Our target is a Cyanovirin-N domain-containing protein from Agaricomycetes.

Here is its sequence: MLSIKIKTNVLVLCLSLMSWNAVASPTQGFAEVIPGPGLPSLESLGLTSADLYRGYSDRSVARDSINTSLAKRVPTTCQNIAGHTVSAANAKACVTYLRNLGTTPCGLTSDNIIFCQSGDAAIGGSNLKGQGQLVSSYCSDVAIGAQNILNQCTQSNGQVEGYAAANGNGDIVVSIEPLGGA

And here is the starting minibinder: SLEDLDLNFDDPREVFFDLMQAASEIRRARISPSRRRRLKRRLERYARRAIRKHPGVFNERAVRWLRRAIDAA

Structure prediction before any mutation:
Amino acid sequence: MLSIKIKTNVLVLCLSLMSWNAVASPTQGFAEVIPGPGLPSLESLGLTSADLYRGYSDRSVARDSINTSLAKRVPTTCQNIAGHTVSAANAKACVTYLRNLGTTPCGLTSDNIIFCQSGDAAIGGSNLKGQGQLVSSYCSDVAIGAQNILNQCTQSNGQVEGYAAANGNGDIVVSIEPLGGA
Amino acid sequence: SLEDLDLNFDDPREVFFDLMQAASEIRRARISPSRRRRLKRRLERYARRAIRKHPGVFNERAVRWLRRAIDAA
Repeated sequence: MLSIKIKTNVLVLCLSLMSWNAVASPTQGFAEVIPGPGLPSLESLGLTSADLYRGYSDRSVARDSINTSLAKRVPTTCQNIAGHTVSAANAKACVTYLRNLGTTPCGLTSDNIIFCQSGDAAIGGSNLKGQGQLVSSYCSDVAIGAQNILNQCTQSNGQVEGYAAANGNGDIVVSIEPLGGA
Repeated sequence: SLEDLDLNFDDPREVFFDLMQAASEIRRARISPSRRRRLKRRLERYARRAIRKHPGVFNERAVRWLRRAIDAA
């Protein structure tokens, strides 16, 4: 019995060493963050998927979202329809990736694009300017739109689905939804 | 308010977000089934009007999002 208490202190150290078991146990703990077409690789940014899941960024997206003036606010829509939600943690890793891109263009001439995917989550863009017309935002402004979705729509179970305009650009609908969007 | 939806049909982006938001509000609202059906039918009419007015703007994915949101309301 006393050896169990002493082993509890040693077991706490062993559990600290054994915490690699807890980190290794979830096969879905850290999904690979996959940039959209034409966007920089994580390697080129000196980042890993783990860094993005930890929220590493050279920039603060929350402060840059001060464009909260009524004339510039675009509503965030929380859909959260059963069967169409994704892990907020997976989506957040992609938001962090897009925030790290700063003024890199996140644009499309197509109707839709995937800017980033991780696990079950995709951050997408939909073009509401019109067919064949170029729409573009800074990737950090796409990240602000996606962050607004995370802030307003994340359920208590950690699931989310929603849509918002890219910051300052209502021509791009930013989405957080499953891969394939179906 | 759910009953006082004032849409600017000349702005397809504003209409899109207003309709998506209204559908979400109806889904969460504590209202009678008959009022829910009436509000959903109104949103369906507004969505059709917006899409018809802006045929080159509402792409397939945006239309699918609107339909899913209204159906779930």

Nothing here has been measured at the bench: the structures and the effects on binding are all computed.

We begin by swapping the binder's tryptophan 65 to threonine, and the result is a large predicted loss. In the starting design, our baseline, Trp65 reaches from helix 3 to lie against the target's Ser126, Tyr163, Val173, Ser175 and Glu177, hydrogen bonding to that glutamate. With threonine, the binder cannot be placed reliably. Presumably so small a side chain cannot span these strands.

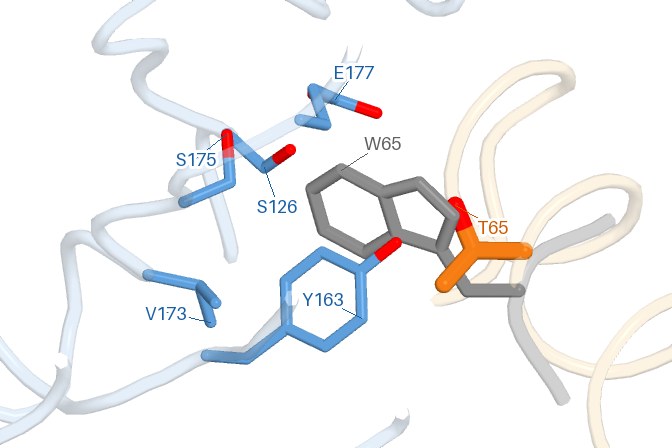
Tryptophan 65 to threonine, with the old side chain in gray, the new one in orange, and target residues Ser126, Tyr163, Val173, Ser175 and Glu177 in blue. Only one of the repeated predictions is pictured each time, with dashes for its possible hydrogen bonds; only those that persist from model to model count as bonds in the text.

The next design takes glutamine 21 to serine and glutamate 44 to arginine. It is expected to be a stronger binder. Position 21, in helix 1, only grazes the target's Thr76 and Thr77 before and after, and position 44, in helix 2, makes no lasting contact. The binder's Arg68 gains a hydrogen bond to the target's Tyr163, but contacts at the swapped positions don't explain the result. Both swaps go into the baseline.

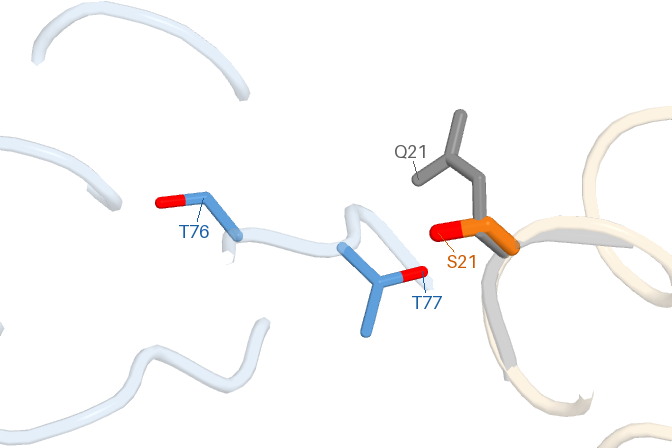
Glutamine 21 to serine, beside the target's Thr76 and Thr77.

Now we change arginine 13 to glutamate and serine 21 to leucine, both in helix 1. The predicted effect is strongly negative. Arg13 rests against the target's Leu128, Gly170 and Asp171, with a hydrogen bond to the Leu128 backbone and a salt bridge to Asp171, while Ser21 is marginal. The variant has no dependable docking position. Glutamate would plausibly repel that aspartate, though the leucine may contribute too.

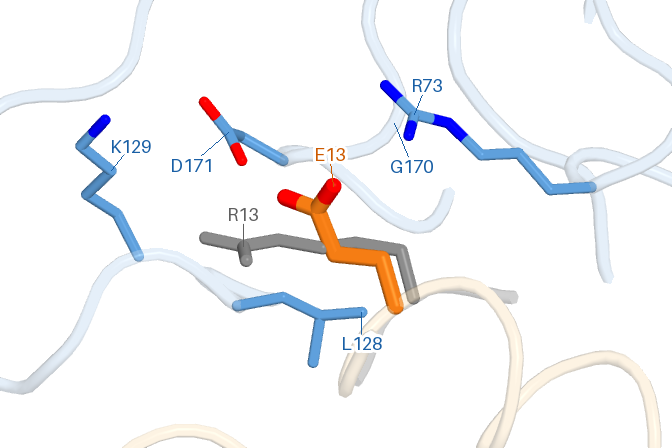
Arginine 13 to glutamate, with the target's Leu128, Gly170 and Asp171.

Taking glycine 56 to lysine together with tryptophan 65 to threonine is predicted to weaken binding greatly. Gly56, in a binder loop, makes a backbone-to-backbone hydrogen bond with the target's Gln131, and Trp65 covers the target's strands. After the swaps, the arrangement of the complex is uncertain. Losing the tryptophan may be explanation enough, so we learn little about the lysine.

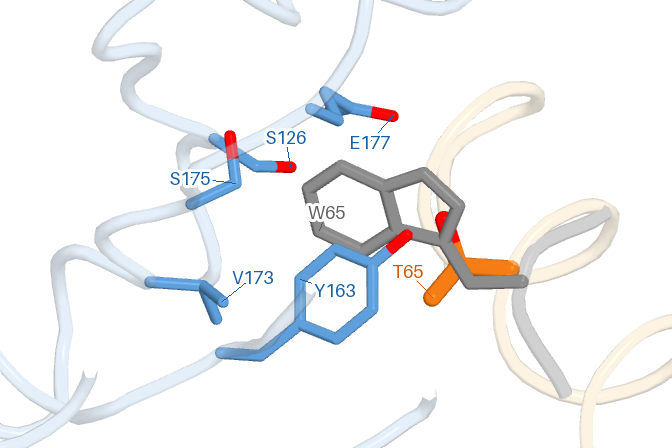
Tryptophan 65 to threonine, facing the target's Ser126, Tyr163, Val173, Ser175 and Glu177.

What about arginine 13 to tyrosine with alanine 62 to glycine? This design is expected to be a much weaker binder than the baseline. Tyr13 still touches the target's Leu128, Gly170 and Asp171, but without arginine's salt bridge or backbone hydrogen bond. In helix 3, Gly62 gives up alanine's faint contact with target Leu128, and the binder's Phe17 leaves target Ala165. The missing charge and glycine's tendency to loosen a helix are both reasonable suspects.

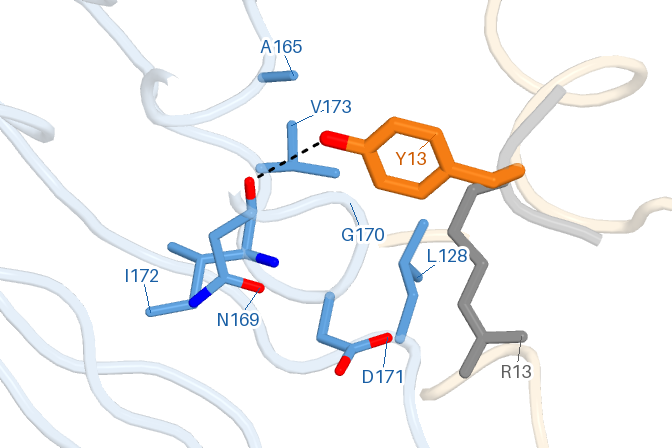
Arginine 13 to tyrosine, among target residues including Leu128, Gly170 and Asp171.

Next come phenylalanine 16 to leucine and glycine 56 to arginine, for a large predicted loss. Phe16, in helix 1, touches the target's Leu128 and Val173; the smaller leucine reaches only Leu128. Arg56 merely brushes the target's Gly130 and Gln131, and the backbone hydrogen bond is gone. The binder's Phe17 picks up target Val74, but its Trp65 no longer lies against target Glu177, and its Arg68 loses bonds to target His84 and Glu161. Either swap could be unsettling the wider interface.

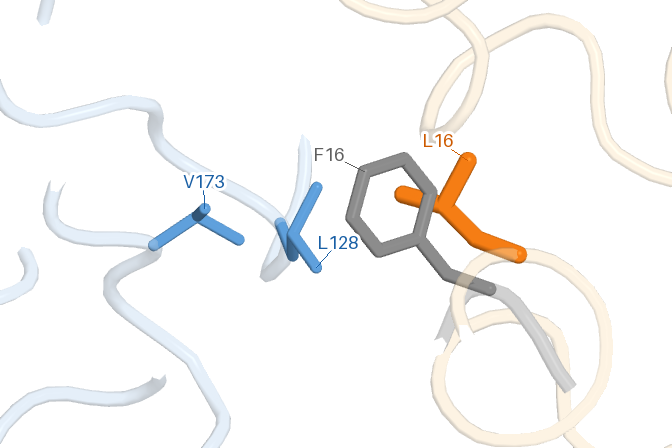
Phenylalanine 16 to leucine, next to the target's Leu128 and Val173.

With phenylalanine 17 to histidine and arginine 68 to glutamate, the predicted effect is sharply negative. Phe17, in helix 1, sits in a largely nonpolar patch formed by the target's Pro75, Thr77, Tyr163, Ala164, Ala165 and Val173. Arg68, in helix 3, lies along the target's Ile81 and His84, hydrogen bonds to His84 and Tyr163, and forms salt bridges with Glu161 and Glu177. No trustworthy complex emerges for the variant. A more polar ring in that patch and a negative charge facing glutamates could each be costly.

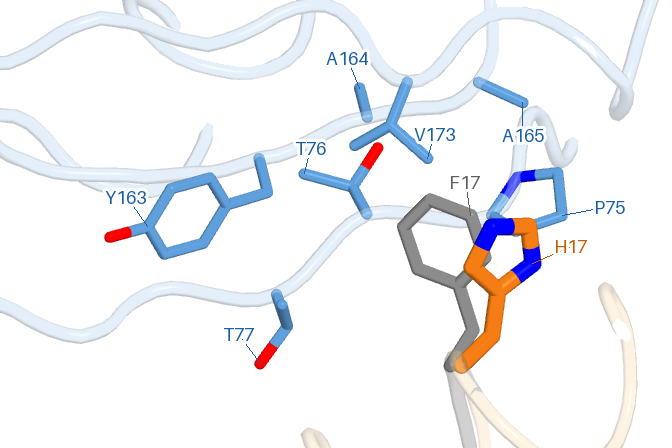
Phenylalanine 17 to histidine, overlaid on the baseline's pose near the target's Pro75, Tyr163, Ala165 and Val173.

Another design pairs phenylalanine 17 to asparagine with alanine 69 to tyrosine, and is predicted to weaken binding severely. Where it would sit is unresolved, so we reason from the old contacts. Asparagine is small and polar for the patch that Phe17 fills. Ala69, in helix 3, just skims the target's Gln79 and Ile81, and a tyrosine there might crowd them. We cannot separate these effects.

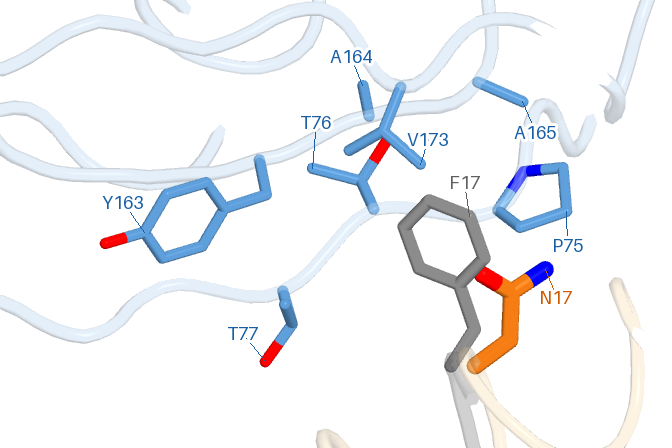
Phenylalanine 17 to asparagine, laid onto the baseline's pose beside the target's Pro75, Thr77, Tyr163 and Val173.

We now take tryptophan 65 to threonine alone, on the baseline that carries Ser21 and Arg44. Again we expect a far weaker binder. The broad ring and its hydrogen bond to the target's Glu177 are removed, and no convincing placement remains. So this swap does its predicted damage on either background, without any help from a lysine at binder position 56.

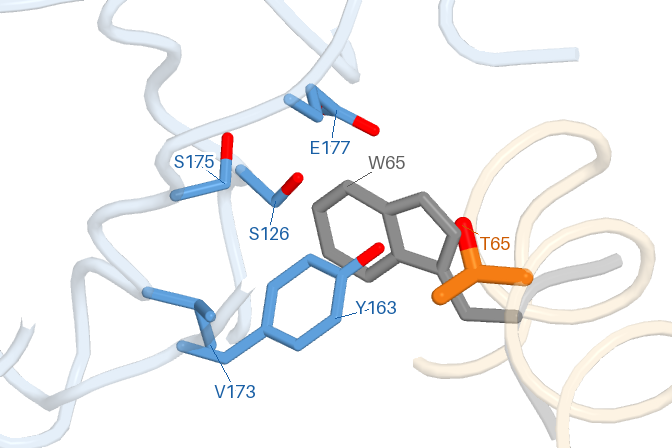
Tryptophan 65 to threonine, shown against target residues Ser126, Tyr163, Val173, Ser175 and Glu177.

Swapping phenylalanine 17 to tyrosine, by itself, gives a predicted loss. The ring keeps the target's Ala165 and Val173, but trades Pro75, Thr77, Tyr163 and Ala164 for Val74, Leu128 and Gly170, hydrogen bonding to the Gly170 backbone. Meanwhile the binder's Met20 loses target Gln79, and its Ser24 and Arg68 lose hydrogen bonds to the target's Cys78 backbone and His84, respectively. Accommodating the hydroxyl seems to pull the ring out of its seat. A new hydrogen bond need not repay what it displaces.

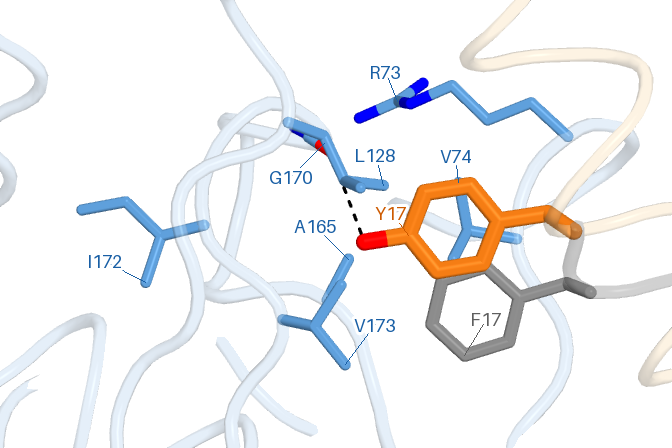
Phenylalanine 17 to tyrosine, with the target's Val74, Leu128, Ala165, Gly170 and Val173.

Consider arginine 13 to tryptophan with alanine 62 to tyrosine. The predicted effect is heavily negative. Trp13 holds on to the target's Leu128, backbone hydrogen bond included, but loses Gly170 and the Asp171 salt bridge. Tyr62 meets target Ser126, and the whole binder shifts. Despite new contacts with target Val74 and Asp111, the binder's Phe16 comes off target Leu128 and Val173, and its Phe17 off Pro75. One or both bulky rings may be displacing helix 1.

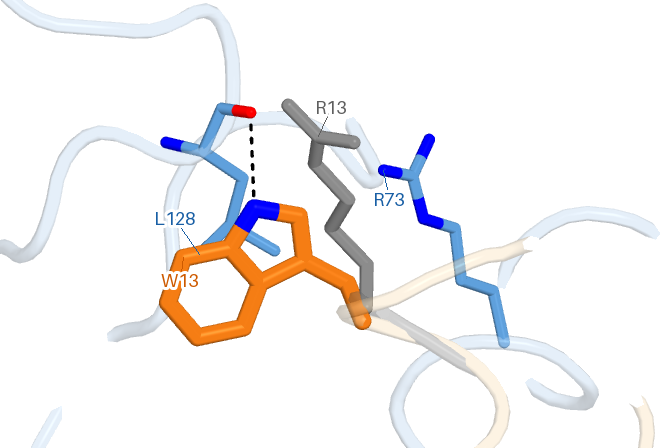
Arginine 13 to tryptophan, with the old binder laid onto the new pose, near the target's Arg73 and Leu128.

Then we have phenylalanine 17 to leucine with alanine 69 to valine, which is expected to be a much weaker binder. Its position on the target cannot be pinned down. Leucine is hydrophobic, but may lack the flat surface and reach that Phe17 offers the target's Pro75 and Tyr163. Valine, at the fringe of the interface, is also less comfortable in a helix than alanine, so the cause stays open.

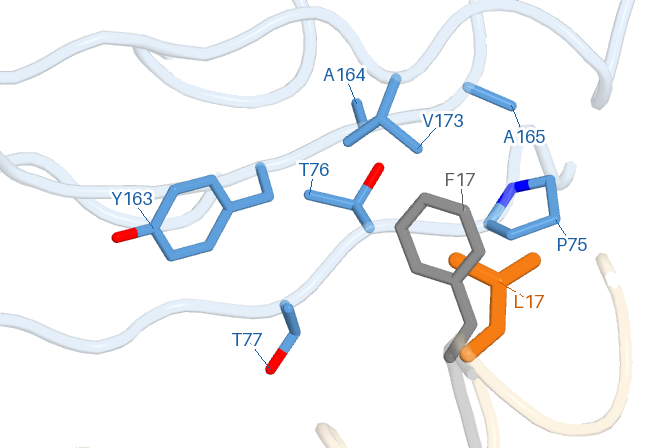
Phenylalanine 17 to leucine, superimposed on the baseline's pose with the target's Pro75, Tyr163, Ala164 and Val173.

Changing histidine 54 to tyrosine and alanine 62 to leucine is predicted to strengthen binding. Position 54, in a loop, has no persistent target contact either way. But where Ala62 hardly reaches the target's Leu128, Leu62 nestles against Ser126, Leu128 and Val173. The binder's Phe58 also meets target Leu128, and its Asn59 gains a hydrogen bond to the backbone of target Asp111. Leucine filling a mostly nonpolar gap is the likelier explanation, though it is not tested alone. Both swaps join the baseline.

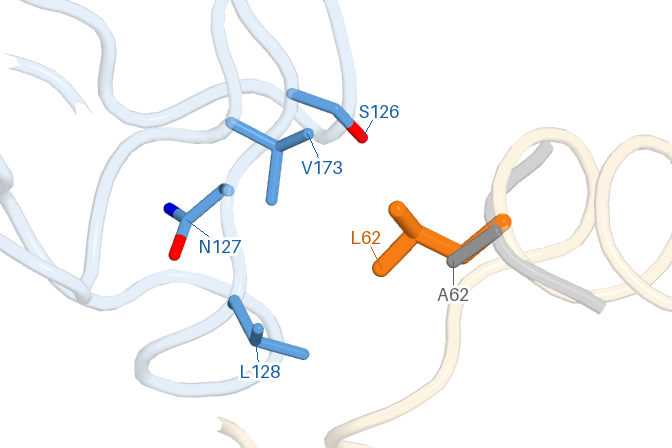
Alanine 62 to leucine, beside the target's Ser126, Asn127, Leu128 and Val173.

From there we take proline 12 to phenylalanine and valine 57 to isoleucine, and see a large predicted loss. In the baseline both approach the target's Leu128, Pro12 lightly from helix 1 and Val57 more closely from the loop. The variant yields no reliable binding geometry. Extra bulk may crowd that leucine, or proline may help shape the start of its helix; the contacts cannot tell us.

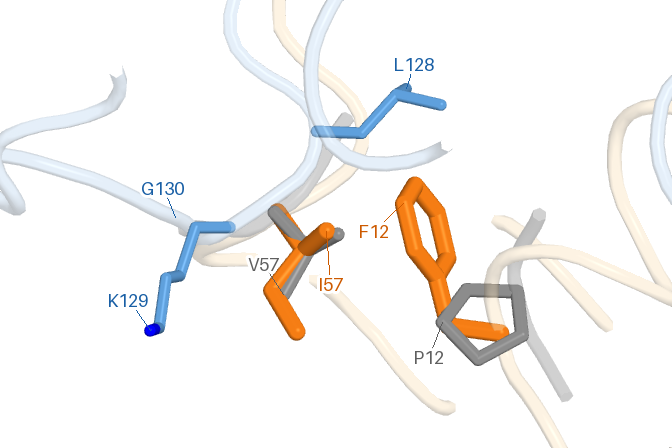
Valine 57 to isoleucine and proline 12 to phenylalanine, around the target's Leu128, Lys129 and Gly130.

Now take arginine 61 to threonine, in helix 3. The predicted effect is positive. Arg61 touches the target's Asn112 and forms a salt bridge with Glu177; Thr61 gives up the bridge and sits against both Asp111 and Asn112. The binder's Phe17 adds target Val74, its Met20 makes a backbone hydrogen bond to target Gln79, and its Asn59 reaches target Gln131, although its Phe58 leaves target Leu128. Perhaps the shorter side chain lets the binder settle more snugly. Thr61 enters the baseline.

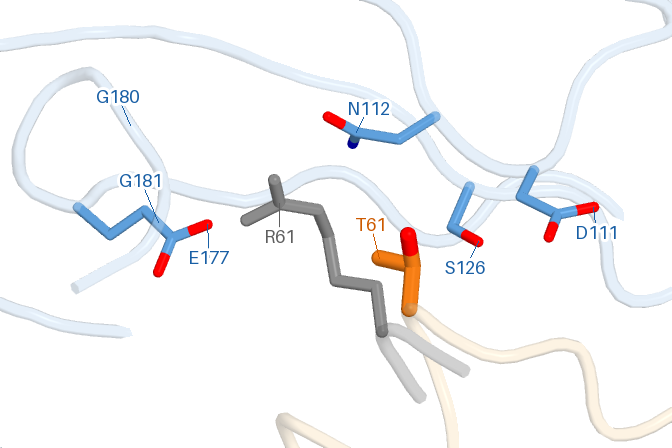
Arginine 61 to threonine, with the target's Asp111, Asn112, Ser126 and Glu177.

Swapping aspartate 11 to threonine along with leucine 62 to histidine is predicted to weaken binding. Position 11, in a loop, has no steady partner before or after. His62 keeps the target's Ser126 and Leu128 and hydrogen bonds to Ser126, but loses Val173. The binder's Asn59 loses its own bond to that serine and its contact with target Gln131, and its Arg13 no longer lies against target Leu128. New contacts from binder Phe58 and Thr61 apparently do not compensate. A nonpolar side chain probably suits position 62 better, though the other swap may matter.

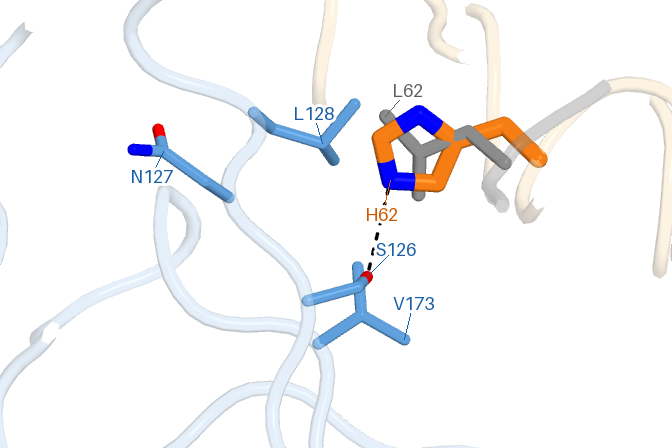
Leucine 62 to histidine, facing the target's Ser126, Asn127, Leu128 and Val173.

The best design overall therefore carries glutamine 21 to serine, glutamate 44 to arginine, histidine 54 to tyrosine, arginine 61 to threonine and alanine 62 to leucine. It is expected to be a far stronger binder than the start, and its interface is modelled with confidence.

Here is its sequence: SLEDLDLNFDDPREVFFDLMSAASEIRRARISPSRRRRLKRRLRRYARRAIRKYPGVFNETLVRWLRRAIDAA

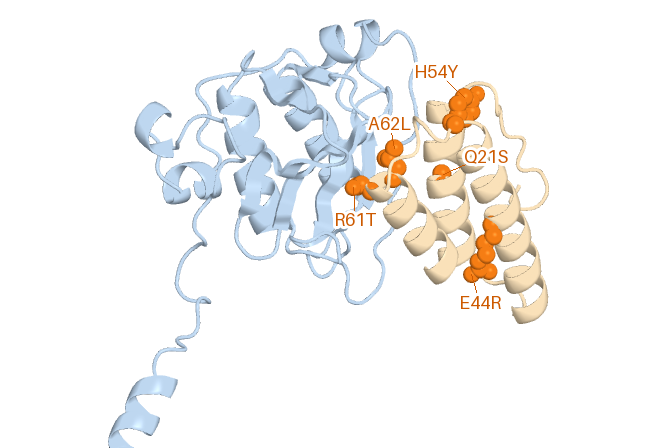
The whole final complex, with the target in pale blue, the binder in pale orange, and side chains that differ from the start as orange spheres.

So what does this target want? The predictions favor a hydrophobic center over its Leu128, Tyr163 and Val173. The binder supplies that with tryptophan at 65 and phenylalanine at 17, each supported by a single swap, and with phenylalanine at 16 and leucine at 62, where the evidence comes from pairs. Around the center, they favor arginines at binder positions 13 and 68, facing the target's Asp171 and Glu177, a compact threonine at 61, and a loop that retains Gly56 and Val57. The binder's Met20, Ser24, Asn59 and Ala72 also make contact, but are never varied.

The predictions argue against shrinking the central aromatics or adding polarity at 17. Less certainly, they disfavor replacing those arginines, especially with glutamate, and putting glycine, histidine or tyrosine at 62. And they favor judging each polar bond by the fit around it: tyrosine at 17 adds a hydrogen bond with a predicted loss, while threonine at 61 surrenders a salt bridge with a predicted gain.